The target is bacterial small ribosomal subunit protein bS20: MAHSRSAKKRIETIRKRTERNKSAKSALKTAIRRFEEAVQGDDKEQAREKLQKALVSIDKGVSKGILHKNTAARRKSRLTKKFNIITG

The starting binder is an antibody Fv, with VH and VL each numbered sequentially: VH: EVQLVQSGAEVKKPGESLKISCKGSGYEFAKYPTGWVRQMPGKGLEWMGIINLVFRLTRYSPSFQGQVTISADKSITTAYLQWSSLKASDTAMYYCARYNILSDDPDFDLWGQGTLVTVSS VL: DIVMTQTPLSSPVTLGQPASISCRSSQSDVGGFGDNDVSWLQQRPGQPPRLLIYEASNRASGVPDRFSGSGAGTDFTLKISRVEAEDVGVYYCMQTFGKDPTFGGGTKVEIK

A model of the two together, with the target as the first chain:
């Protein structure tokens, strides 16, 4: 059974998009985890840097369609709240 | 069980020193900030300050900066609130509270029972 | 400092009837993330404060569903759908989106 050239290209396009979405979700989880770990460390400036990276990753998650806008706002609020309590 | 237990009521005279305690049990005390709140008789709640043992940071409300000392000893899982020279206006109930920083929904979710400090001439 | 203004100061309520408490903050969260970072505390007579509602509308563990919170920005409300005798006490709103928490002046709920 032969597949059309168009069908083969479409299958490959879907596979690549699925892989990008998995990678984007993993990167987002990693950025949040790194901030959560920095909150437990002893370097405020590292925690600030990790917060900023996590906030950017959350915003990018909304742009890429892997996070709902309301979920993103809630997550950013929770991370910022934690950071505010640890700043001097 | 997860709890904060504060030291007993104190009756003092102006000019005396005082150190009251707040012992955390049932959780990893050193990982969570502990805050202090004043409630003057018949009045509302006032934020005093917070200690964070992870960053070795103590932050005071501007109203209490220089008026009290907040400290902790993680080996006995205890936070302290301390005056070098009490005033009659220090008469109040004092509460400690844990900030649940490791939760997905952080807030002051655990409160001590309070320590009544009475300062009278 | 962020000022939290509560109304009313006192709320006498017939048993089984609703109560509504308002809280207004002098600022919203300037970062645009945490305009819902307002909590409600319950202080029963002779007892310490207890976390009741977090993030404006979420009930803390063990809090009955007759308590509900709402609001965003600068305006927040705590409602008790049917006041019970055990609900007598003082209720405080608290903001946690600023550098330091600040509290409302409190609202006394009592049975008339």
């Amino acid at each position: 059974m032969a597949h059309s050239r168009s069908a083969k290209k479409r299958i490959e396009t879907i596979r690549k998009r699925t892989e990008r979405n998995k990678s984007a979700k993993s990167a987002l989880k990693t950025a949040i985890r790194r901030f959560e770990e920095a909150v437990q460390g002893d370097d405020k400036e590292q925690a600030r840097e990790k917060l900023q990276k996590a906030l950017v990753s959350i915003d990018k998650g909304v742009s890429k369609g892997i996070l709902h806008k309301n979920t993103a706002a809630r997550r950013k609020s929770r991370l910022t709240k934690k950071f505010n309590i640890i700043t001097g | 069980e997860v709890q904060l237990v504060q030291s007993g009521a104190e009756v003092k005279k102006p000019g005396e020193s005082l150190k009251i305690s707040c012992k955390g049990s049932g959780y990893e005390f050193a990982k969570y900030p502990t805050g202090w709140v004043r409630q003057m008789p018949g009045k509302g709640l006032e934020w005093m300050g917070i200690i964070n043992l992870v960053f070795r940071l103590t932050r005071y409300s501007p109203s209490f900066q220089g008026q009290v000392t907040i400290s902790a000893d993680k080996s006995i899982t205890t936070a302290y609130l301390q005056w070098s020279s009490l005033k009659a206006s220090d008469t109040a109930m004092y509460y400690c509270a844990r900030y649940n920083i490791l939760s997905d929904d952080p807030d002051f979710d655990l409160w001590g029972q309070g320590t009544l400090v009475t300062v009278s001439s | 400092d962020i000022v939290m203004t509560q109304t009313p100061l006192s709320s006498p309520v017939t048993l089984g009837q609703p109560a509504s408490i308002s809280c207004r903050s002098s600022q919203s969260d300037v970062g645009g993330f945490g305009d819902n970072d307002v909590s409600w505390l319950q202080q029963r007579p002779g007892q310490p404060p207890r976390l009741l509602i977090y993030e404006a509308s979420n009930r803390a563990s063990g809090v009955p569903d007759r308590f509900s919170g709402s609001g965003a920005g600068t305006d927040f409300t705590l409602k008790i759908s049917r006041v019970e005798a055990e609900d007598v006490g003082v209720y405080y709103c608290m903001q946690t989106f600023g550098k330091d928490p600040t509290f409302g002046g409190g609202t006394k709920v009592e049975i008339k």

All structures and binding outcomes here are computed predictions, not measurements.

## Mutant 1

If you try tryptophan in place of VH Pro33 and tyrosine in place of VH Asn52, what outcome for binding do you anticipate?

Result: A large predicted decline, so the starting design remains the parent sequence. VH Pro33 grazes target Ile85, and VH Asn52 rests against target Ile86. The new aromatic rings may crowd this spot, but the mutant cannot be placed reliably on the target, and neither mutation can be blamed alone.

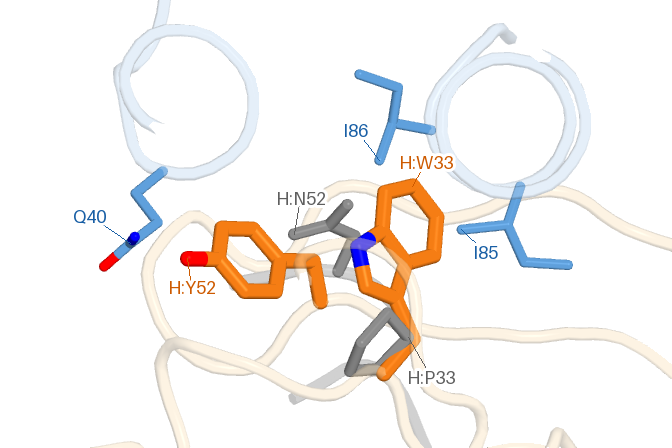
Tryptophan in place of VH Pro33 and tyrosine in place of VH Asn52 are overlaid on the parent's pose, with old side chains gray, new ones orange, and target Gln40, Ile85 and Ile86 blue. Dashes in these pictures mark polar contacts in a single prediction; only those that persist from model to model count as bonds in the text.

## Mutant 2

Would a mutant with glutamine in place of VL Phe97 bind less well than the parent sequence?

Result: No, it is predicted to bind better, and it becomes the parent sequence. The phenylalanine only brushes target Asn84. The glutamine hydrogen-bonds to target Ser77 and makes a backbone hydrogen bond with Asn84, suggesting that a polar residue suits this stretch of helix. Elsewhere, VH Arg59 moves a hydrogen bond from the backbone of target Thr87 to that of Ile85, and VL Glu55 loses its salt bridge to target Arg74.

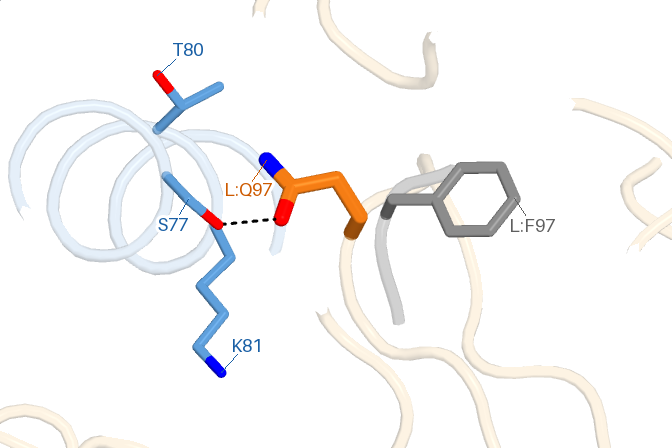
Glutamine in place of VL Phe97 is shown with target Ser77, Thr80 and Lys81.

## Mutant 3

Would arginine in place of VH Asn52 disrupt binding?

Result: No, predicted binding looks undisturbed, and the parent sequence stays. Arginine keeps the contact with target Ile86 and adds hydrogen bonds to the backbone of Val39 and Gly41. However, VH Val54 leaves target Gln40, and VH Phe55 leaves target Val39 and Ile86, so lost packing may cancel the gain.

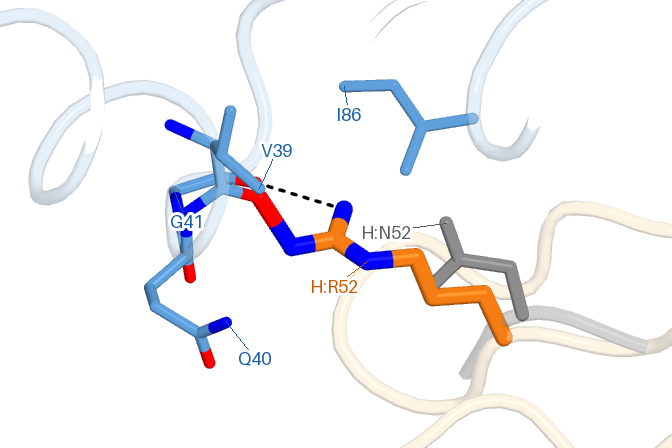
Arginine in place of VH Asn52 is shown with target Val39, Gln40, Gly41 and Ile86.

## Mutant 4

What do you expect from leucine in place of VH Arg59?

Result: Essentially no predicted change, and the mutation is not kept. Arginine hydrogen-bonds to the backbone of target Ile85 and touches Gly88, whereas leucine lies against Thr87 and Gly88. Trading a polar contact for packing at the target's tail appears roughly even.

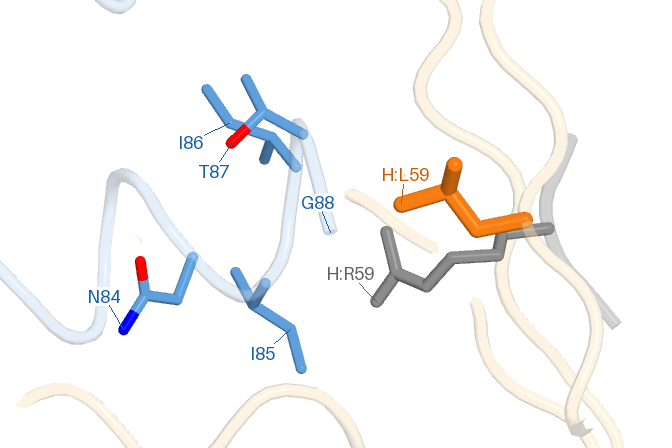
Leucine in place of VH Arg59 is shown with target Asn84 through Gly88.

## Mutant 5

Would histidine in place of VL Phe33 make a weaker binder than the parent sequence?

Result: No, it is modelled to bind about as well, and the parent sequence stands. Phenylalanine contacts target Leu55, Lys76 and Thr80. The smaller, polar ring keeps Lys76 and hydrogen-bonds to Thr80, which may make up for losing Leu55.

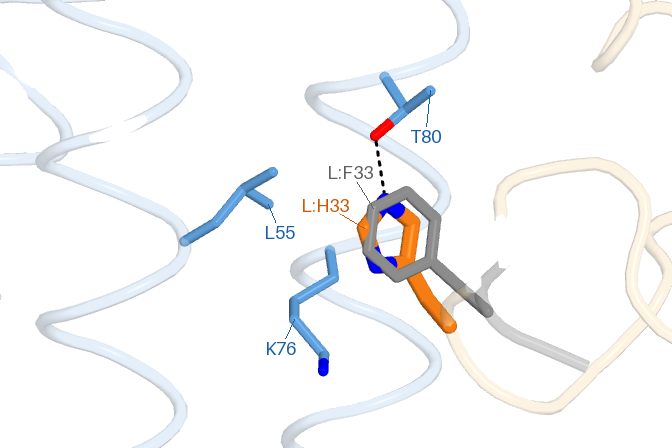
Histidine in place of VL Phe33 is shown with target Leu55, Lys76 and Thr80.

## Mutant 6

Would threonine in place of VH Lys31 disrupt binding?

Result: Yes, predicted binding is weaker, so lysine stays. Both residues only skim target Gln40, and the mutant even gains a contact between VL Phe33 and target Ala73. The contacts do not explain this decline.

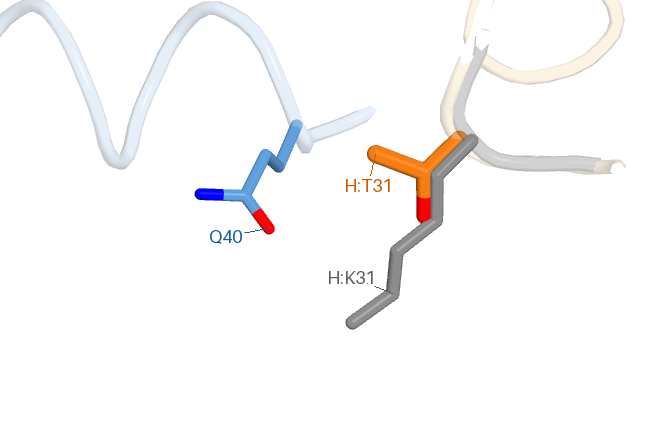
Threonine in place of VH Lys31 is shown with target Gln40.

## Mutant 7

If you try tryptophan in place of VL Asp37, what happens to binding?

Result: A steep predicted decline, and the mutation is dropped. Aspartate forms a salt bridge with target Lys81. Tryptophan lies against target Arg78 and Lys81 and hydrogen-bonds to Ser77, but carries no charge. VH Asp105 and VL Glu55 also switch their salt bridges from target Arg78 to Arg74, and VL Gln97 loses its bond to target Ser77. Added bulk seems a poor substitute for charge pairing on this basic surface.

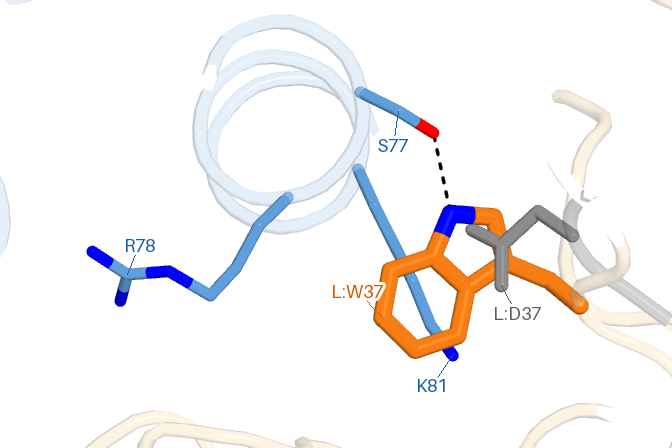
Tryptophan in place of VL Asp37 is shown with target Ser77, Arg78 and Lys81.

## Mutant 8

Would a mutant with phenylalanine in place of VH Leu57 and arginine in place of VH Leu102 bind less well?

Result: No, it is predicted to bind better, and both mutations enter the parent sequence. VH Leu57 touches only target Thr87, while the broader ring covers Ile86, Thr87 and Gly88. VH Arg102 keeps leucine's packing against target Gln40 and adds a hydrogen bond that leucine's side chain cannot make. Either mutation, or both, could supply the gain.

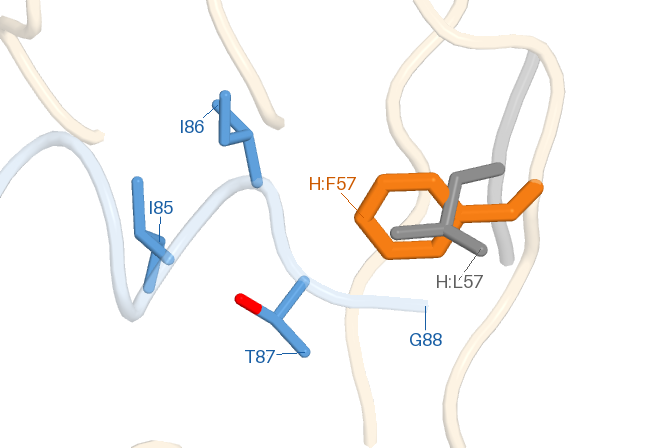
Phenylalanine in place of VH Leu57 is shown with target Ile85 through Gly88.

## Mutant 9

Would proline in place of VH Ser103 disrupt binding?

Result: No, computed binding is about the same, and serine is retained. Serine makes a backbone hydrogen bond with target Lys82, while proline instead nestles against target Phe35, Glu36 and Leu79. Other VH contacts rearrange too, and the gains and losses apparently balance.

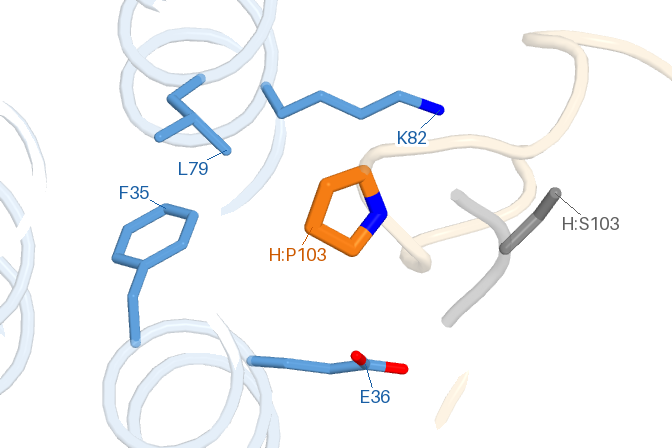
Proline in place of VH Ser103 is shown with target Phe35, Glu36, Leu79 and Lys82, the parent overlaid on the mutant's pose.

## Mutant 10

What outcome do you anticipate from glycine in place of VH Val54 and tyrosine in place of VL Gly31?

Result: A predicted improvement, and both mutations carry forward. VL Gly31 has no stable target contact, whereas tyrosine stretches across target Ser77, Thr80 and Lys81. VH Gly54 gives up valine's packing against target Gln40 and Gly41 and merely brushes Gly41 and Asp42. The added aromatic surface is a plausible reason, but neither mutation is tested alone.

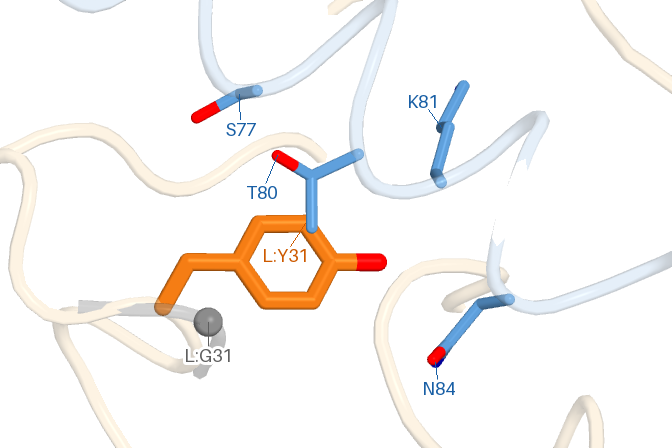
Tyrosine in place of VL Gly31 is shown with target Ser77, Thr80, Lys81 and Asn84.

## Mutant 11

Would a mutant with asparagine in place of VH Asp104 and serine in place of VL Lys99 bind less well than the parent sequence?

Result: No, it is expected to bind about as well, and neither mutation is kept. Asparagine removes a negative charge near the acidic target Glu36 and makes a backbone hydrogen bond with target Arg78. Neither residue at VL position 99 steadily touches the target. The repulsion may simply cost little.

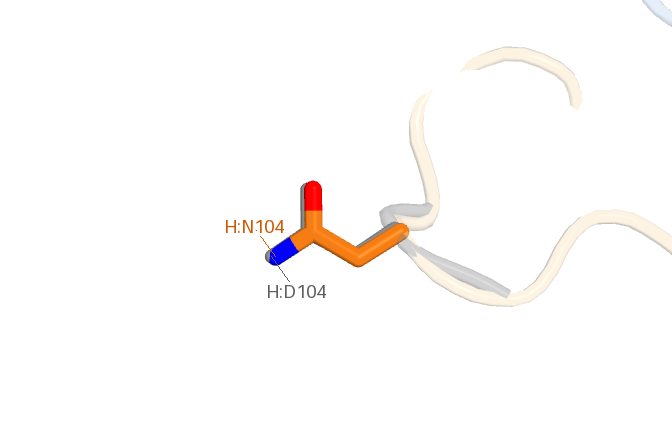
Asparagine in place of VH Asp104 is shown, with no target residue near enough to draw.

## Mutant 12

Would tyrosine in place of VH Phe57 and arginine in place of VH Tyr99 disrupt binding?

Result: Yes, modelled binding weakens, and the parent sequence stays. VH Tyr57 still covers target Ile86 through Gly88, and VH Arg99 still meets target Ile85, but VH Ile50 loses its contact with Ile85. A charge beside that hydrophobic residue, on an already basic helix, may be unfavorable, though the new hydroxyl could also contribute.

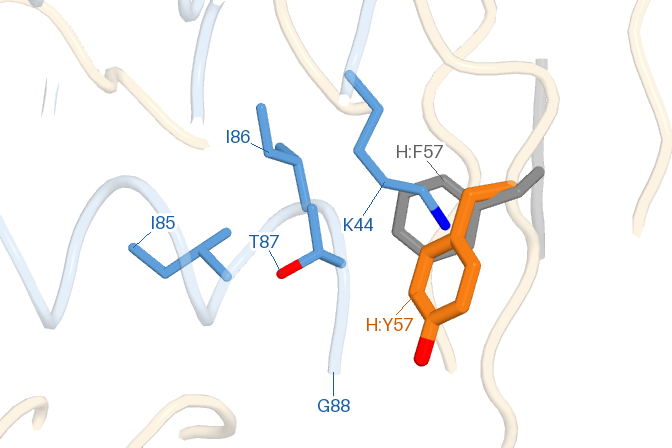
Tyrosine in place of VH Phe57 is shown with target Lys44 and Ile85 through Gly88.

## Mutant 13

If you try leucine in place of VH Asp105, what do you expect?

Result: A predicted decline, so aspartate stays. Its salt bridge with target Arg78 gives way to a backbone hydrogen bond, and VH Ile101 loses its backbone bond with target Lys82. As in mutant 7, Arg78 appears to prefer acidic partners.

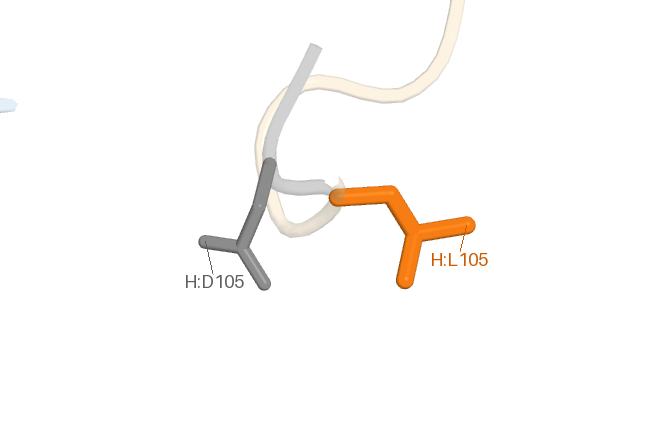
Leucine in place of VH Asp105 is shown with the parent overlaid on the mutant's pose and no target residue near enough to draw.

## Mutant 14

Would a mutant with tyrosine in place of VH Asn52 and leucine in place of VH Phe108 bind less well?

Result: Yes, it is predicted to bind less well, and both mutations are dropped. The asparagine now only grazes target Ile85 and Ile86. Tyrosine presses against Ile86 and hydrogen-bonds to the backbone of target Val39, but VH Ile50, Phe55 and Arg59 lose contacts. Neither residue at VH position 108 steadily touches the target, so any effect there is probably indirect. Tyrosine at VH position 52 also features in mutant 1, but is never isolated.

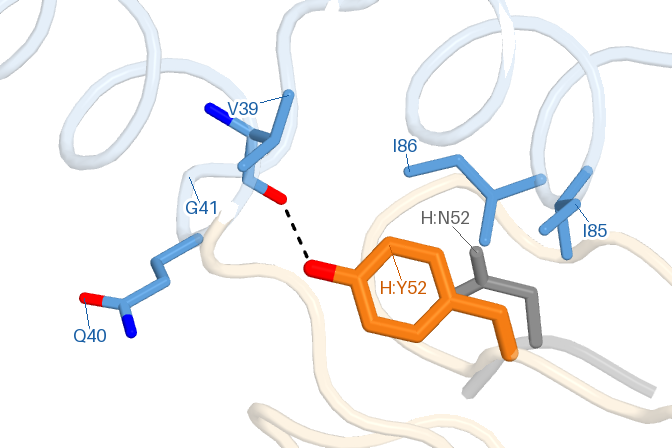
Tyrosine in place of VH Asn52 is shown with target Val39, Gln40, Gly41, Ile85 and Ile86.

## Mutant 15

Would phenylalanine in place of VL Gln97 and proline in place of VL Lys99 disrupt binding?

Result: Yes, predicted binding falls sharply, and the parent sequence stands. The glutamine by now only lightly touches target Ser77, Lys81 and Asn84, and the lysine and both replacements have no lasting target contact, so contacts explain little. Reversing the gain of mutant 2 probably contributes, and proline may distort the loop.

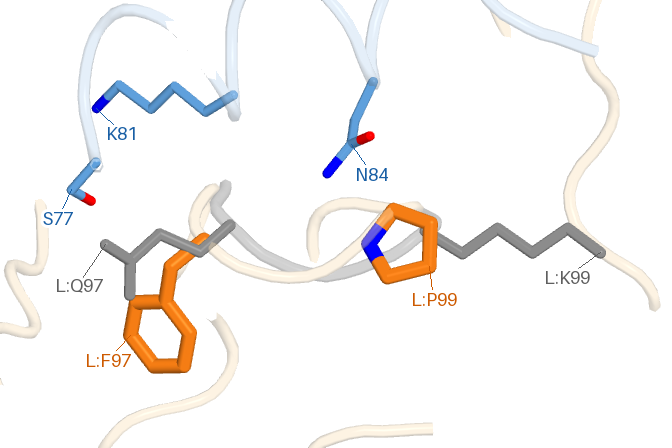
Phenylalanine in place of VL Gln97 and proline in place of VL Lys99 are shown with target Ser77, Lys81 and Asn84.

## Mutant 16

What outcome do you anticipate from aspartate in place of VL Glu55?

Result: Essentially no change in predicted binding, and glutamate stays. The shorter acid preserves the salt bridge with target Arg78 and also rests against it, suggesting that either length can deliver the charge.

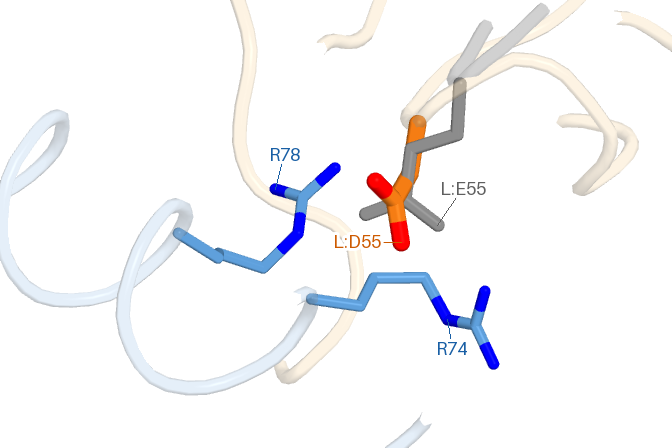
Aspartate in place of VL Glu55 is shown with target Arg74 and Arg78.

## Mutant 17

Would a mutant with methionine in place of VL Asp35 bind less well than the parent sequence?

Result: No, it is computed to bind about as well, and it is not adopted. Both residues lie against target Ala73, Arg74 and Ser77, though methionine loses the hydrogen bond to Ser77. This aspartate makes no salt bridge, which may be why it is replaceable.

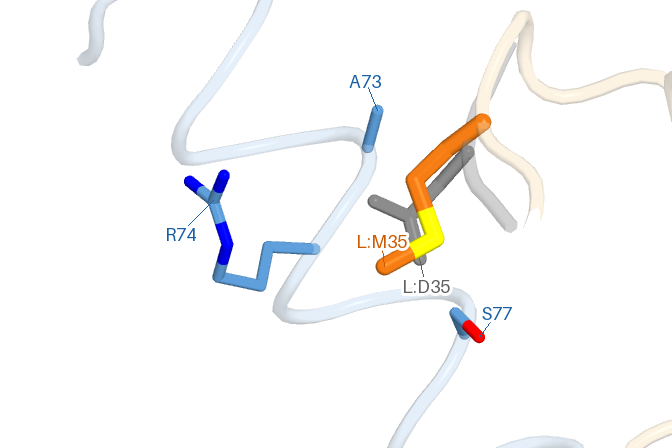
Methionine in place of VL Asp35 is shown with target Ala73, Arg74 and Ser77.

## The final design

The best design combines mutants 2, 8 and 10, carrying VH Gly54, Phe57 and Arg102 with VL Tyr31 and Gln97. It is predicted to bind far better than the start, with moderate confidence in the modelled interface.

Its sequence is: VH: EVQLVQSGAEVKKPGESLKISCKGSGYEFAKYPTGWVRQMPGKGLEWMGIINLGFRFTRYSPSFQGQVTISADKSITTAYLQWSSLKASDTAMYYCARYNIRSDDPDFDLWGQGTLVTVSS VL: DIVMTQTPLSSPVTLGQPASISCRSSQSDVYGFGDNDVSWLQQRPGQPPRLLIYEASNRASGVPDRFSGSGAGTDFTLKISRVEAEDVGVYYCMQTQGKDPTFGGGTKVEIK

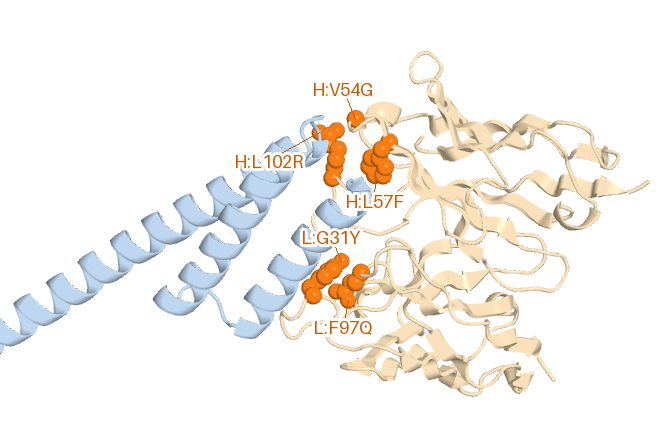
The final complex shows the target in pale blue and the binder in pale orange, with side chains that differ from the start as orange spheres.

## What this target wants

The predictions favor acids facing the target's basic helix: VL Asp37 at Lys81, and VH Asp105 with either acid at VL position 55 at Arg78. They also favor hydrophobic cover for target Val39, Ile85, Ile86 and the tail, supplied by VH Pro33, Ile50, Phe55, Phe57, Tyr99 and Ile101.

Glutamine is favored over phenylalanine at VL position 97. Aromatic rings at VL position 31 and VH position 57, a hydrogen-bonding arginine at VH position 102 and glycine at VH position 54 all belong to favored pairs, though their separate contributions are unknown.

The predictions disfavor replacing VL Asp37 or VH Asp105 with hydrophobic residues, and threonine at VH position 31. On the weaker evidence of paired mutations, they also caution against VH Trp33, Tyr52, Arg99 and Leu108, and VL Pro99. New contacts alone do not ensure a predicted gain, especially when they displace existing packing or salt bridges.